Side chains at the interface of a nanobody and an NTF2 family protein

The target was a nuclear transport factor 2 family protein from unclassified Nitrospirota.

Target sequence: MIVCIGRRAHPLARWTVLALMGLAAVACSKASHINPDDAARVRKIDTTVERIRQAYTGKDASVLHSLFMPLDSLRTLEEEIQRDFAVYDRITLDFTIDRVMVDGADAAVYFHWLGQWQRAGDEQPLRERGHAILRLVGHQTLTVSGVDGDPPFGMAGRRIQSERPRGR

Starting nanobody, numbered sequentially along the chain: DVQLVESGGGLVQPGGSLRLSCAASESIISDYPMAWYRQGPGEQRELVAVITIDGTPSYADSVKGRFTISRDNAKNMVYLLMSNLRPEDTAVYYCNRGWSEPWGQGTQVTVSS

This is the structural model for those sequences.
Amino acid sequence: MIVCIGRRAHPLARWTVLALMGLAAVACSKASHINPDDAARVRKIDTTVERIRQAYTGKDASVLHSLFMPLDSLRTLEEEIQRDFAVYDRITLDFTIDRVMVDGADAAVYFHWLGQWQRAGDEQPLRERGHAILRLVGHQTLTVSGVDGDPPFGMAGRRIQSERPRGR
Amino acid sequence: DVQLVESGGGLVQPGGSLRLSCAASESIISDYPMAWYRQGPGEQRELVAVITIDGTPSYADSVKGRFTISRDNAKNMVYLLMSNLRPEDTAVYYCNRGWSEPWGQGTQVTVSS
């Protein structure tokens, strides 16, 4: 996992010119080599991502609701997740965080996922994989402010659109 | 169930200010990002402002720079400070933890000369 931290330019350094031009310094390193303060922030991000994964696979709509900002785009996503919970009897999902971008209170979590969705009575689960971005906000307690890319959430809606023939 | 009670509405002239309050019956409010919504006559309820659990605010474009959302988790309170009010801000204002039943009764804000 690679962690990239946005930093303000040091006031006594040549970076003052870059800050006046609207350029920010970004430092990237492996998670094992980051500063202790940044490590604590990354640990909270990792914990939050795991809590989202567990709430989704456990069909815990209440915990998921507490983890999502009350934005219209996220309301739509929560409705799609509720449809997943109604359609699939079992959901399994693994996340791998590839990169974390931190800028103040904001974090973007780039991850890939592998999941299985099984309807009651089906012998074989639907198996899918993808890459997505979780956008998080906060310092001590993080909540989802956005989801981009190809997330695992809303799987029932995607399969219904792709699998249903016209007029049938 | 958490009961949310909105207050602080009233009649105000354009350019005036009001401070809305949202009181929760239980301490559960500290576990959620919170929001203010509003519903004008014959209109759908719309999002006005949100605040994270840690207190980071975000606003609809129509109210940016005029409204300030805040929270006091120790008192189970959420506030909306409204400044430079306009006639189009006339609505019933609701607080909520994200489109979640039950809604409170709301508090009426009327901006009229």
């Amino acid at each position: 996992m690679i962690v990239c931290i946005g930093r303000r330019a040091h006031p006594l350094a040549r970076w003052t010119v870059l800050a006046l031009m609207g350029l920010a310094a970004v430092a990237c390193s492996k998670a094992s080599h980051i500063n202790p303060d940044d490590a604590a922030r990354v640990r909270k991000i990792d914990t939050t991502v795991e809590r989202i994964r567990q709430a989704y696979t456990g069909k815990d709509a209440s915990v998921l609701h507490s983890l999502f900002m009350p934005l219209d785009s996220l309301r739509t996503l929560e409705e799609e997740i509720q449809r997943d919970f109604a359609v699939y009897d079992r959901i399994t999902l693994d996340f791998t965080i590839d990169r974390v971008m931190v800028d103040g209170a904001d974090a973007a979590v780039y991850f890939h996922w592998l999941g299985q969705w099984q309807r009651a009575g089906d012998e074989q689960p639907l198996r899918e994989r993808g890459h997505a971005i979780l956008r998080l906000v906060g310092h001590q307690t993080l909540t989802v402010s956005g989801v981009d890319g190809d997330p695992p959430f809303g799987m029932a809606g995607r399969r219904i659109q792709s699998e249903r023939p016209r007029g049938r | 169930d958490v009961q949310l009670v909105e207050s602080g509405g009233g009649l105000v002239q354009p350019g005036g200010s009001l401070r809305l309050s949202c009181a929760a019956s239980e301490s559960i409010i500290s576990d959620y990002p919170m929001a203010w919504y509003r519903q004008g006559p014959g209109e759908q309820r719309e999002l006005v402002a949100v605040i994270t659990i840690d207190g980071t605010p975000s606003y609809a474009d129509s109210v940016k720079g005029r409204f300030t959302i805040s929270r006091d988790n120790a008192k189970n309170m959420v506030y909306l400070l409204m400044s430079n009010l306009r006639p189009e801000d006339t609505a019933v204002y609701y607080c909520n933890r994200g489109w979640s039943e039950p809604w409170g009764q709301g508090t009426q804000v009327t901006v009229s000369s």

Every structure and binding effect described here came from computer prediction, not from laboratory measurement.

We began with the starting nanobody as the baseline and two mutations, P33H and G98H. P33, in the binder's CDR1, rested against target M69, P70 and T143, while G98, in CDR3, hydrogen-bonded through its backbone to target H65. Against the baseline, predicted binding was far weaker. No reliable pose emerged, perhaps because histidine rings needed more room than these compact residues left.

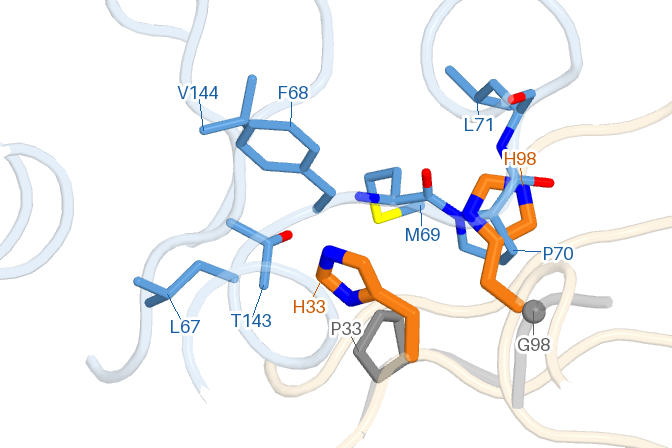
P33H and G98H overlaid on the baseline pose near target M69, P70 and T143, with old side chains gray, new ones orange and target residues blue. The close-ups each come from a single predicted structure, whose polar contacts are dashed; some don't hold up in repeat predictions, and the text doesn't count them.

The next candidate paired P33M with W99L, replacing the same proline and the CDR3 tryptophan that lay against target R75. Introduced into the binder, these gave a severely compromised predicted affinity. The complex could not be placed with confidence. Methionine lacks proline's rigidity, and leucine has no aromatic face to offer an arginine, so either could have mattered.

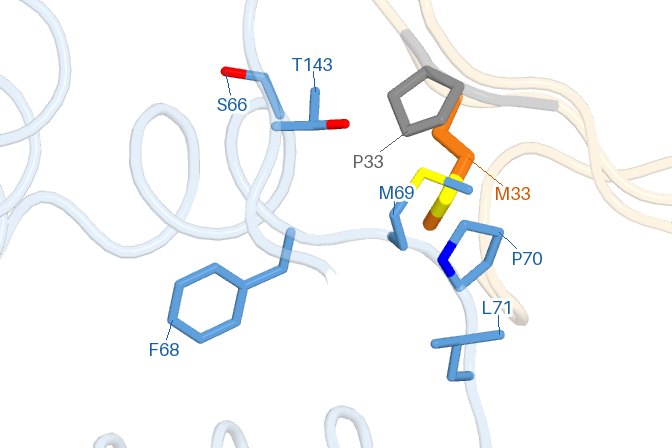
P33M laid onto the baseline pose beside target M69, P70 and T143.

Then came T56L and G98Q. T56, in CDR2, only grazed target A105, and G98 made the backbone bond to H65. This variant was predicted to perform far worse than the baseline. Again there was no dependable pose. Glycine permits backbone shapes that other residues resist, which may explain it, though the leucine could not be cleared.

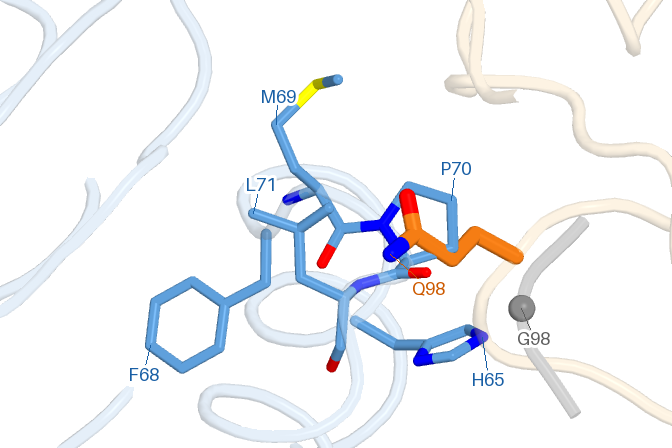
G98Q overlaid on the baseline pose near target H65, M69 and P70.

I53S and G98L followed, changing the CDR2 isoleucine that leaned on target T141 and T143 along with that same glycine. Computed binding was much weaker than the baseline's, and the pose was unresolved. Serine offers less nonpolar surface, but three different replacements of G98 had now accompanied a lost pose, suggesting little tolerance for a side chain there.

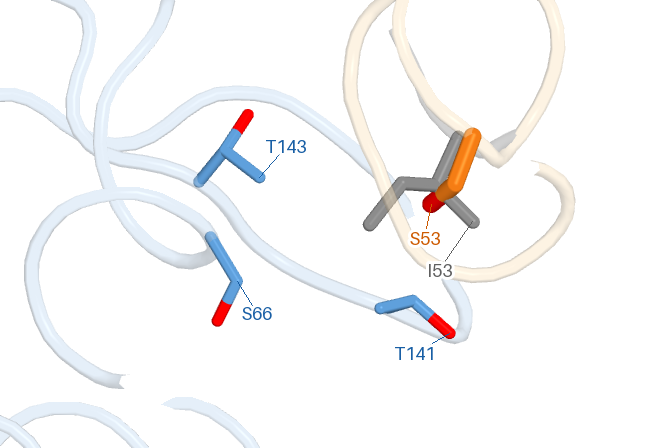
I53S laid onto the baseline pose beside target T141 and T143.

R97Y and W99D both lay in CDR3, where the backbone of R97 bonded to target H65 and W99 covered target R75. The pair left the modelled affinity badly compromised, with no trustworthy pose. Aspartate might seem a natural partner for arginine, but it surrenders the broad ring and could be repelled by nearby target D72. The tyrosine's share was unknown.

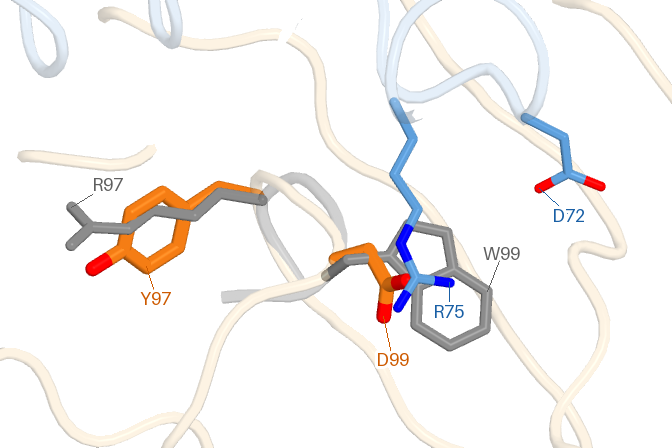
R97Y and W99D overlaid on the baseline pose near target D72 and R75.

In CDR1, we next had Y32T with P33M. Y32 sat against target S66, and P33 against M69, P70 and T143. The variant was expected to perform far worse than the baseline. T32 found no consistent partner, and M33 reached target F68, M69 and T143 but not P70. Binder A35 also left P70, and binder T52 left M69 and V137. The longer methionine may have pushed its neighbours off this nonpolar patch.

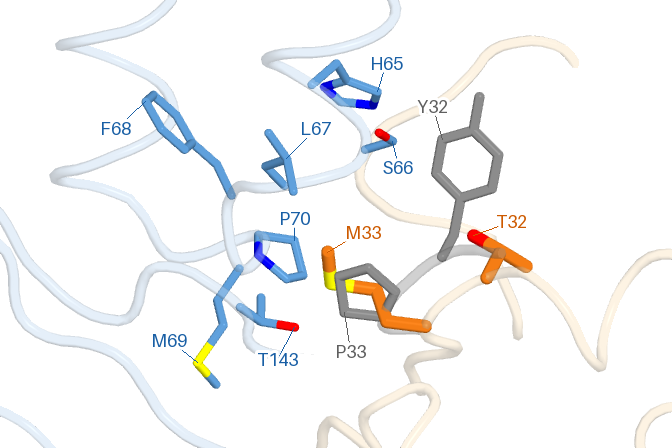
Y32T and P33M near target S66, F68, M69, P70 and T143.

T52D and S100T changed a CDR2 threonine lying on target M69 and V137, and a CDR3 serine that just brushed target H65. Relative to the baseline, predicted binding was far weaker. No convincing pose remained. The likelier cause was the aspartate, since burying a charge against greasy side chains is costly.

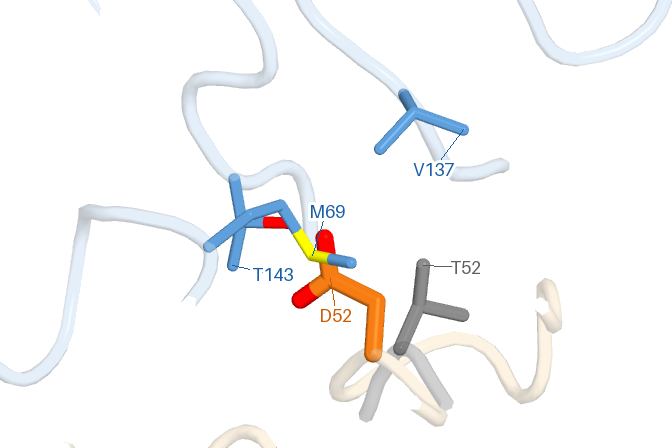
T52D laid onto the baseline pose beside target M69, V137 and T143.

The following candidate carried V50A and T56Y, both in CDR2. V50 contacted target M69, P70 and L71, whereas T56 scarcely reached A105. Together they improved the predicted affinity, and this became the baseline. A50 kept only P70, but Y56 spread over target A105, V137 and G138 and hydrogen-bonded to H139. Binder D54 gained G138, while P33 lost P70 and T143 and T52 lost V137. The tyrosine's reach plausibly outweighed those losses, although the smaller alanine may also have helped the binder settle.

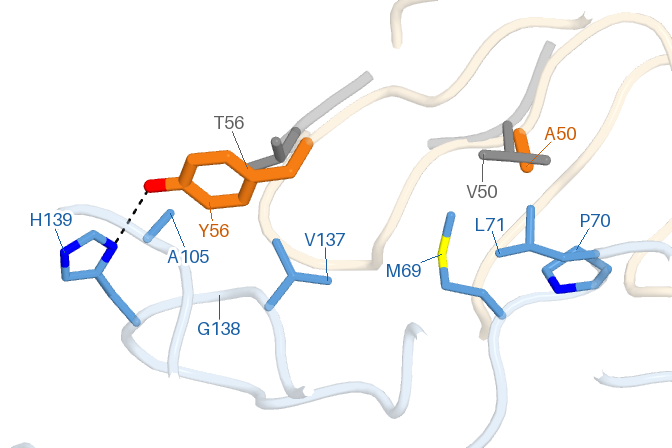
V50A and T56Y with target M69, P70, A105, V137, G138 and H139.

On that background came I51F and D54E, also in CDR2. I51 hardly met target M69. D54 lay against target G138, Q140 and T141 and hydrogen-bonded to the backbone of H139, Q140 and T141. The variant was computed to perform far worse than the baseline. Its pose was too uncertain to read. A bulky ring could have distorted the base of CDR2, or the longer acid could have missed its bonds.

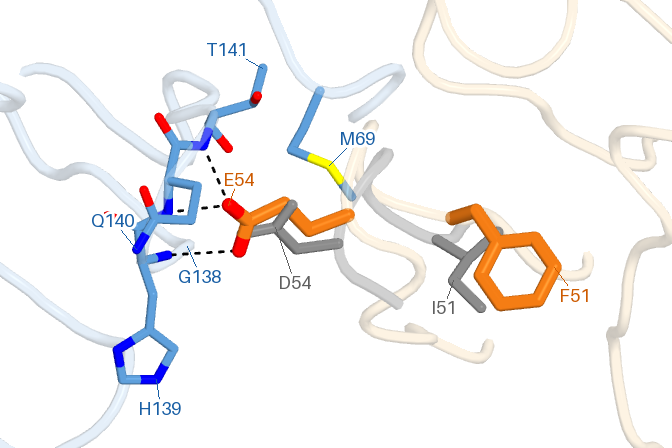
I51F and D54E near target M69 and the G138 to T141 loop.

P33R and I51E placed charges at two binder positions near target M69, which P33 now rested on and I51 only skimmed. Predicted binding was weaker than the baseline's. The nanobody adopted a different pose, with R33 making a backbone-to-backbone hydrogen bond to target G149 and E51 holding no lasting contact. The charges probably suited the original arrangement poorly.

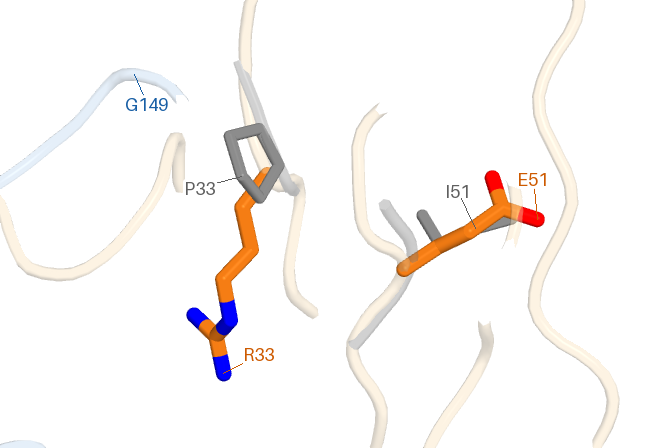
P33R and I51E with target G149, the earlier binder laid onto the new pose.

Next were Y56Q and R97Q. Y56 covered target A105, V137 and G138 and bonded to H139, and the backbone of R97 bonded to target H65. With these mutations, the expected affinity was compromised. Q97 preserved its backbone bond, but Q56 retained only A105 and V137. Binder P33 regained P70 and T143, and T52 regained V137, yet that apparently did not make up for the tyrosine's hold on G138 and H139.

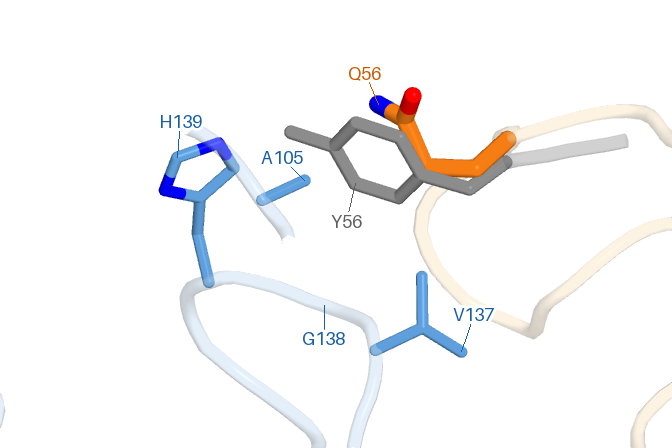
Y56Q beside target A105, V137, G138 and H139.

Y56T and G98F exchanged that tyrosine for the original threonine and put a ring on the glycine, which in this baseline lightly touched target H65 and P70. The variant performed far worse than the baseline in the prediction. No pose was credible. Threonine had supported one in the starting design, so suspicion again fell on a side chain at binder position 98, compounded by losing the tyrosine.

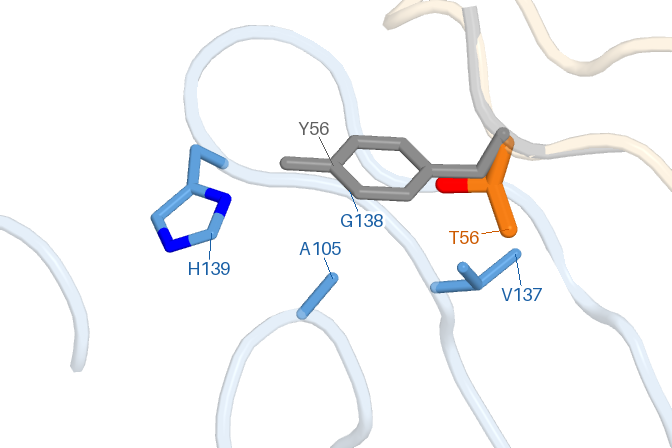
Y56T overlaid on the baseline pose near target A105, V137, G138 and H139.

Y32I and I53F altered the binder residues lying on target S66 and T141, respectively. Compared with the baseline, predicted binding was stronger, and both were carried forward. I32 and F53 kept the same partners. Elsewhere, binder P33 recovered P70, and the G98 backbone and S100 formed hydrogen bonds to target H65, while D54 lost G138. The new shapes may have seated the loops better, but the contacts did not show which mutation was responsible.

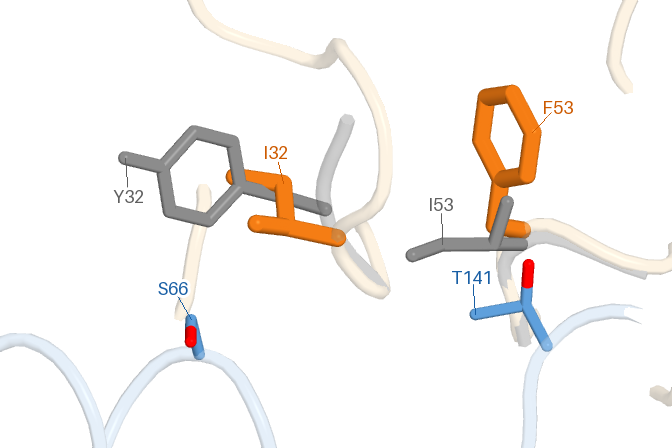
Y32I and I53F with target S66 and T141.

D31E and D54E each lengthened an acid by one carbon. D31, in CDR1, grazed target S66 and T141, while D54 lay on Q140 and T141 and bonded to the backbone from H139 to T141. The modelled affinity improved, making this the baseline. E31 still only brushed T141. E54 kept the hydrogen bonds and added contact with G138 and H139. Binder A50 gained M69, though R97 lost its bond to H65. Glutamate's fuller fit to the loop was the likelier benefit, and it suggested that I51F had been the problem in the earlier pairing.

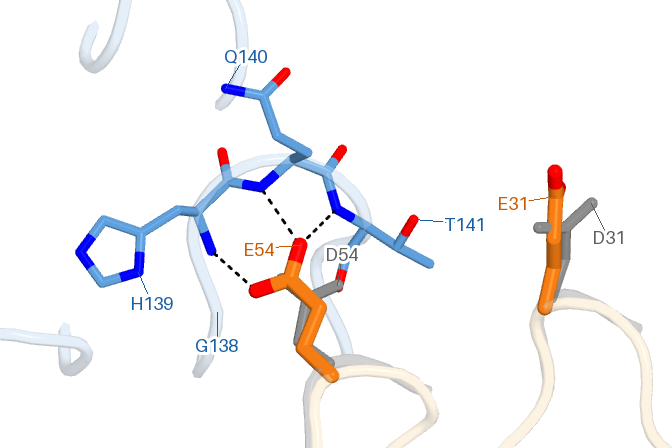
D31E and D54E, with target G138, H139, Q140 and T141.

A50V and E54D restored two starting residues. A50 touched target M69 and P70, and E54 lined the loop from G138 to T141. This variant was predicted to perform worse than the baseline. V50 touched the same residues, and D54 kept the backbone bonds but no longer lay against H139. Binder P33 lost M69 and A35 lost P70. Valine may have propped its neighbours away, or the shorter acid may have fitted less snugly.

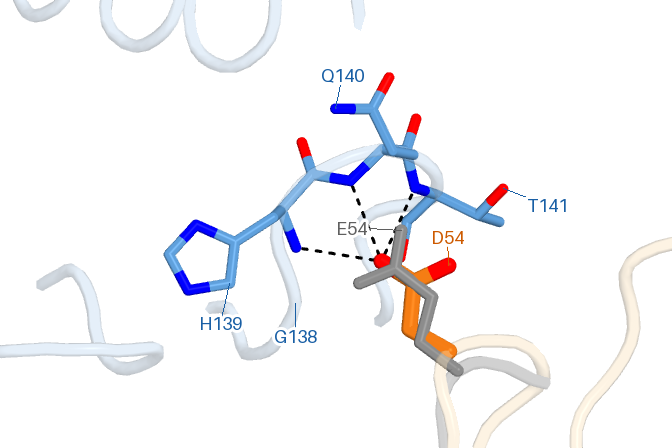
E54D beside target G138, H139, Q140 and T141.

E54T and Y56I replaced the CDR2 residues that bonded to the target's H139 to T141 backbone and covered A105, V137 and G138. Computed binding was far weaker than the baseline's. T54 merely grazed T141, I56 touched only V137, and their hydrogen bonds were gone. Binder A50 lost M69 and T52 lost T143, although R97 regained H65. These shorter, branched side chains presumably could not grip the loop.

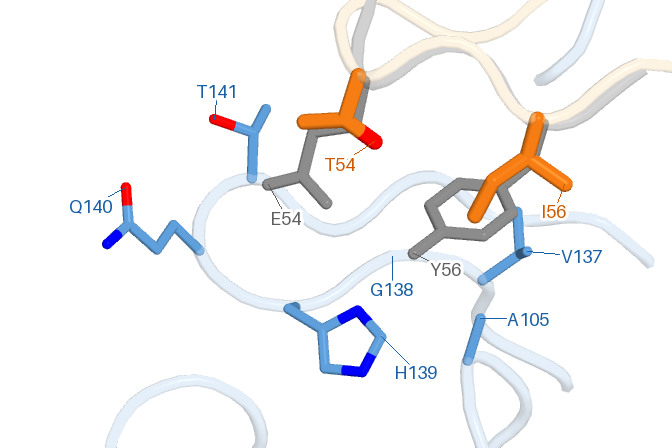
E54T and Y56I near target A105, V137 and the G138 to T141 loop.

P33E and W99F changed the proline on target M69 and P70 and the tryptophan on target R75. In the binder, they gave a greatly compromised predicted affinity. F99 still met R75, but E33 kept only P70. Binder A50 lost M69, T52 lost T143 and E54 lost G138. A charge beside the nonpolar patch probably loosened the interface, and the smaller ring may have added to the cost.

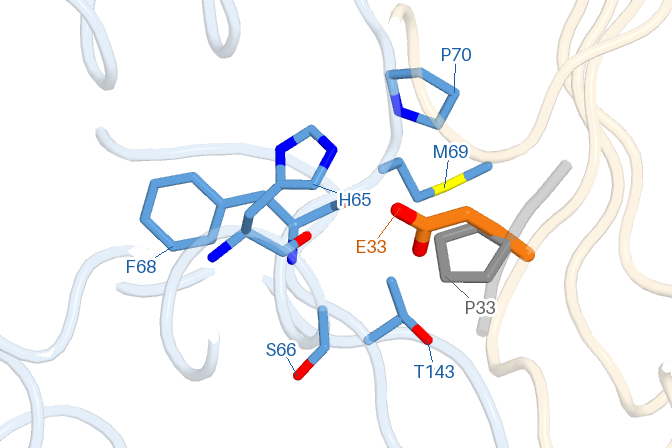
P33E near target M69, P70 and T143.

The best design overall therefore carried D31E, Y32I, V50A, I53F, D54E and T56Y. It was predicted to bind far better than the start, with a confidently modelled interface.

Final sequence: DVQLVESGGGLVQPGGSLRLSCAASESIISEIPMAWYRQGPGEQRELVAAITFEGYPSYADSVKGRFTISRDNAKNMVYLLMSNLRPEDTAVYYCNRGWSEPWGQGTQVTVSS

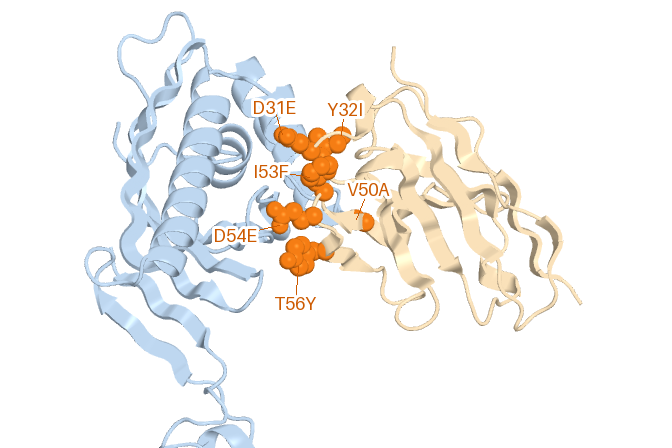
The final complex, with the target pale blue, the binder pale orange and side chains that differ from the start as orange spheres.

So what did this target want? Around its M69, P70 and L71, the predictions favored compact, uncharged binder residues: P33, A35, A50 and T52, with framework L47 against L71. Along its V137 to T141 stretch, they favored reach and hydrogen bonding, with glutamate at binder position 54 engaging the backbone and tyrosine at 56 covering A105, V137 and G138 while bonding to H139. Nonpolar I32 and F53 suited target S66 and T141. In CDR3, G98 and S100 bonded to target H65, and W99 offered a broad ring to R75.

The predictions argued against replacing binder P33, I51 or W99, adding a side chain at 98, putting a charge at 52, or shortening 54 and 56. Because every candidate carried two mutations, these preferences remained inferences, best supported where different pairings pointed the same way.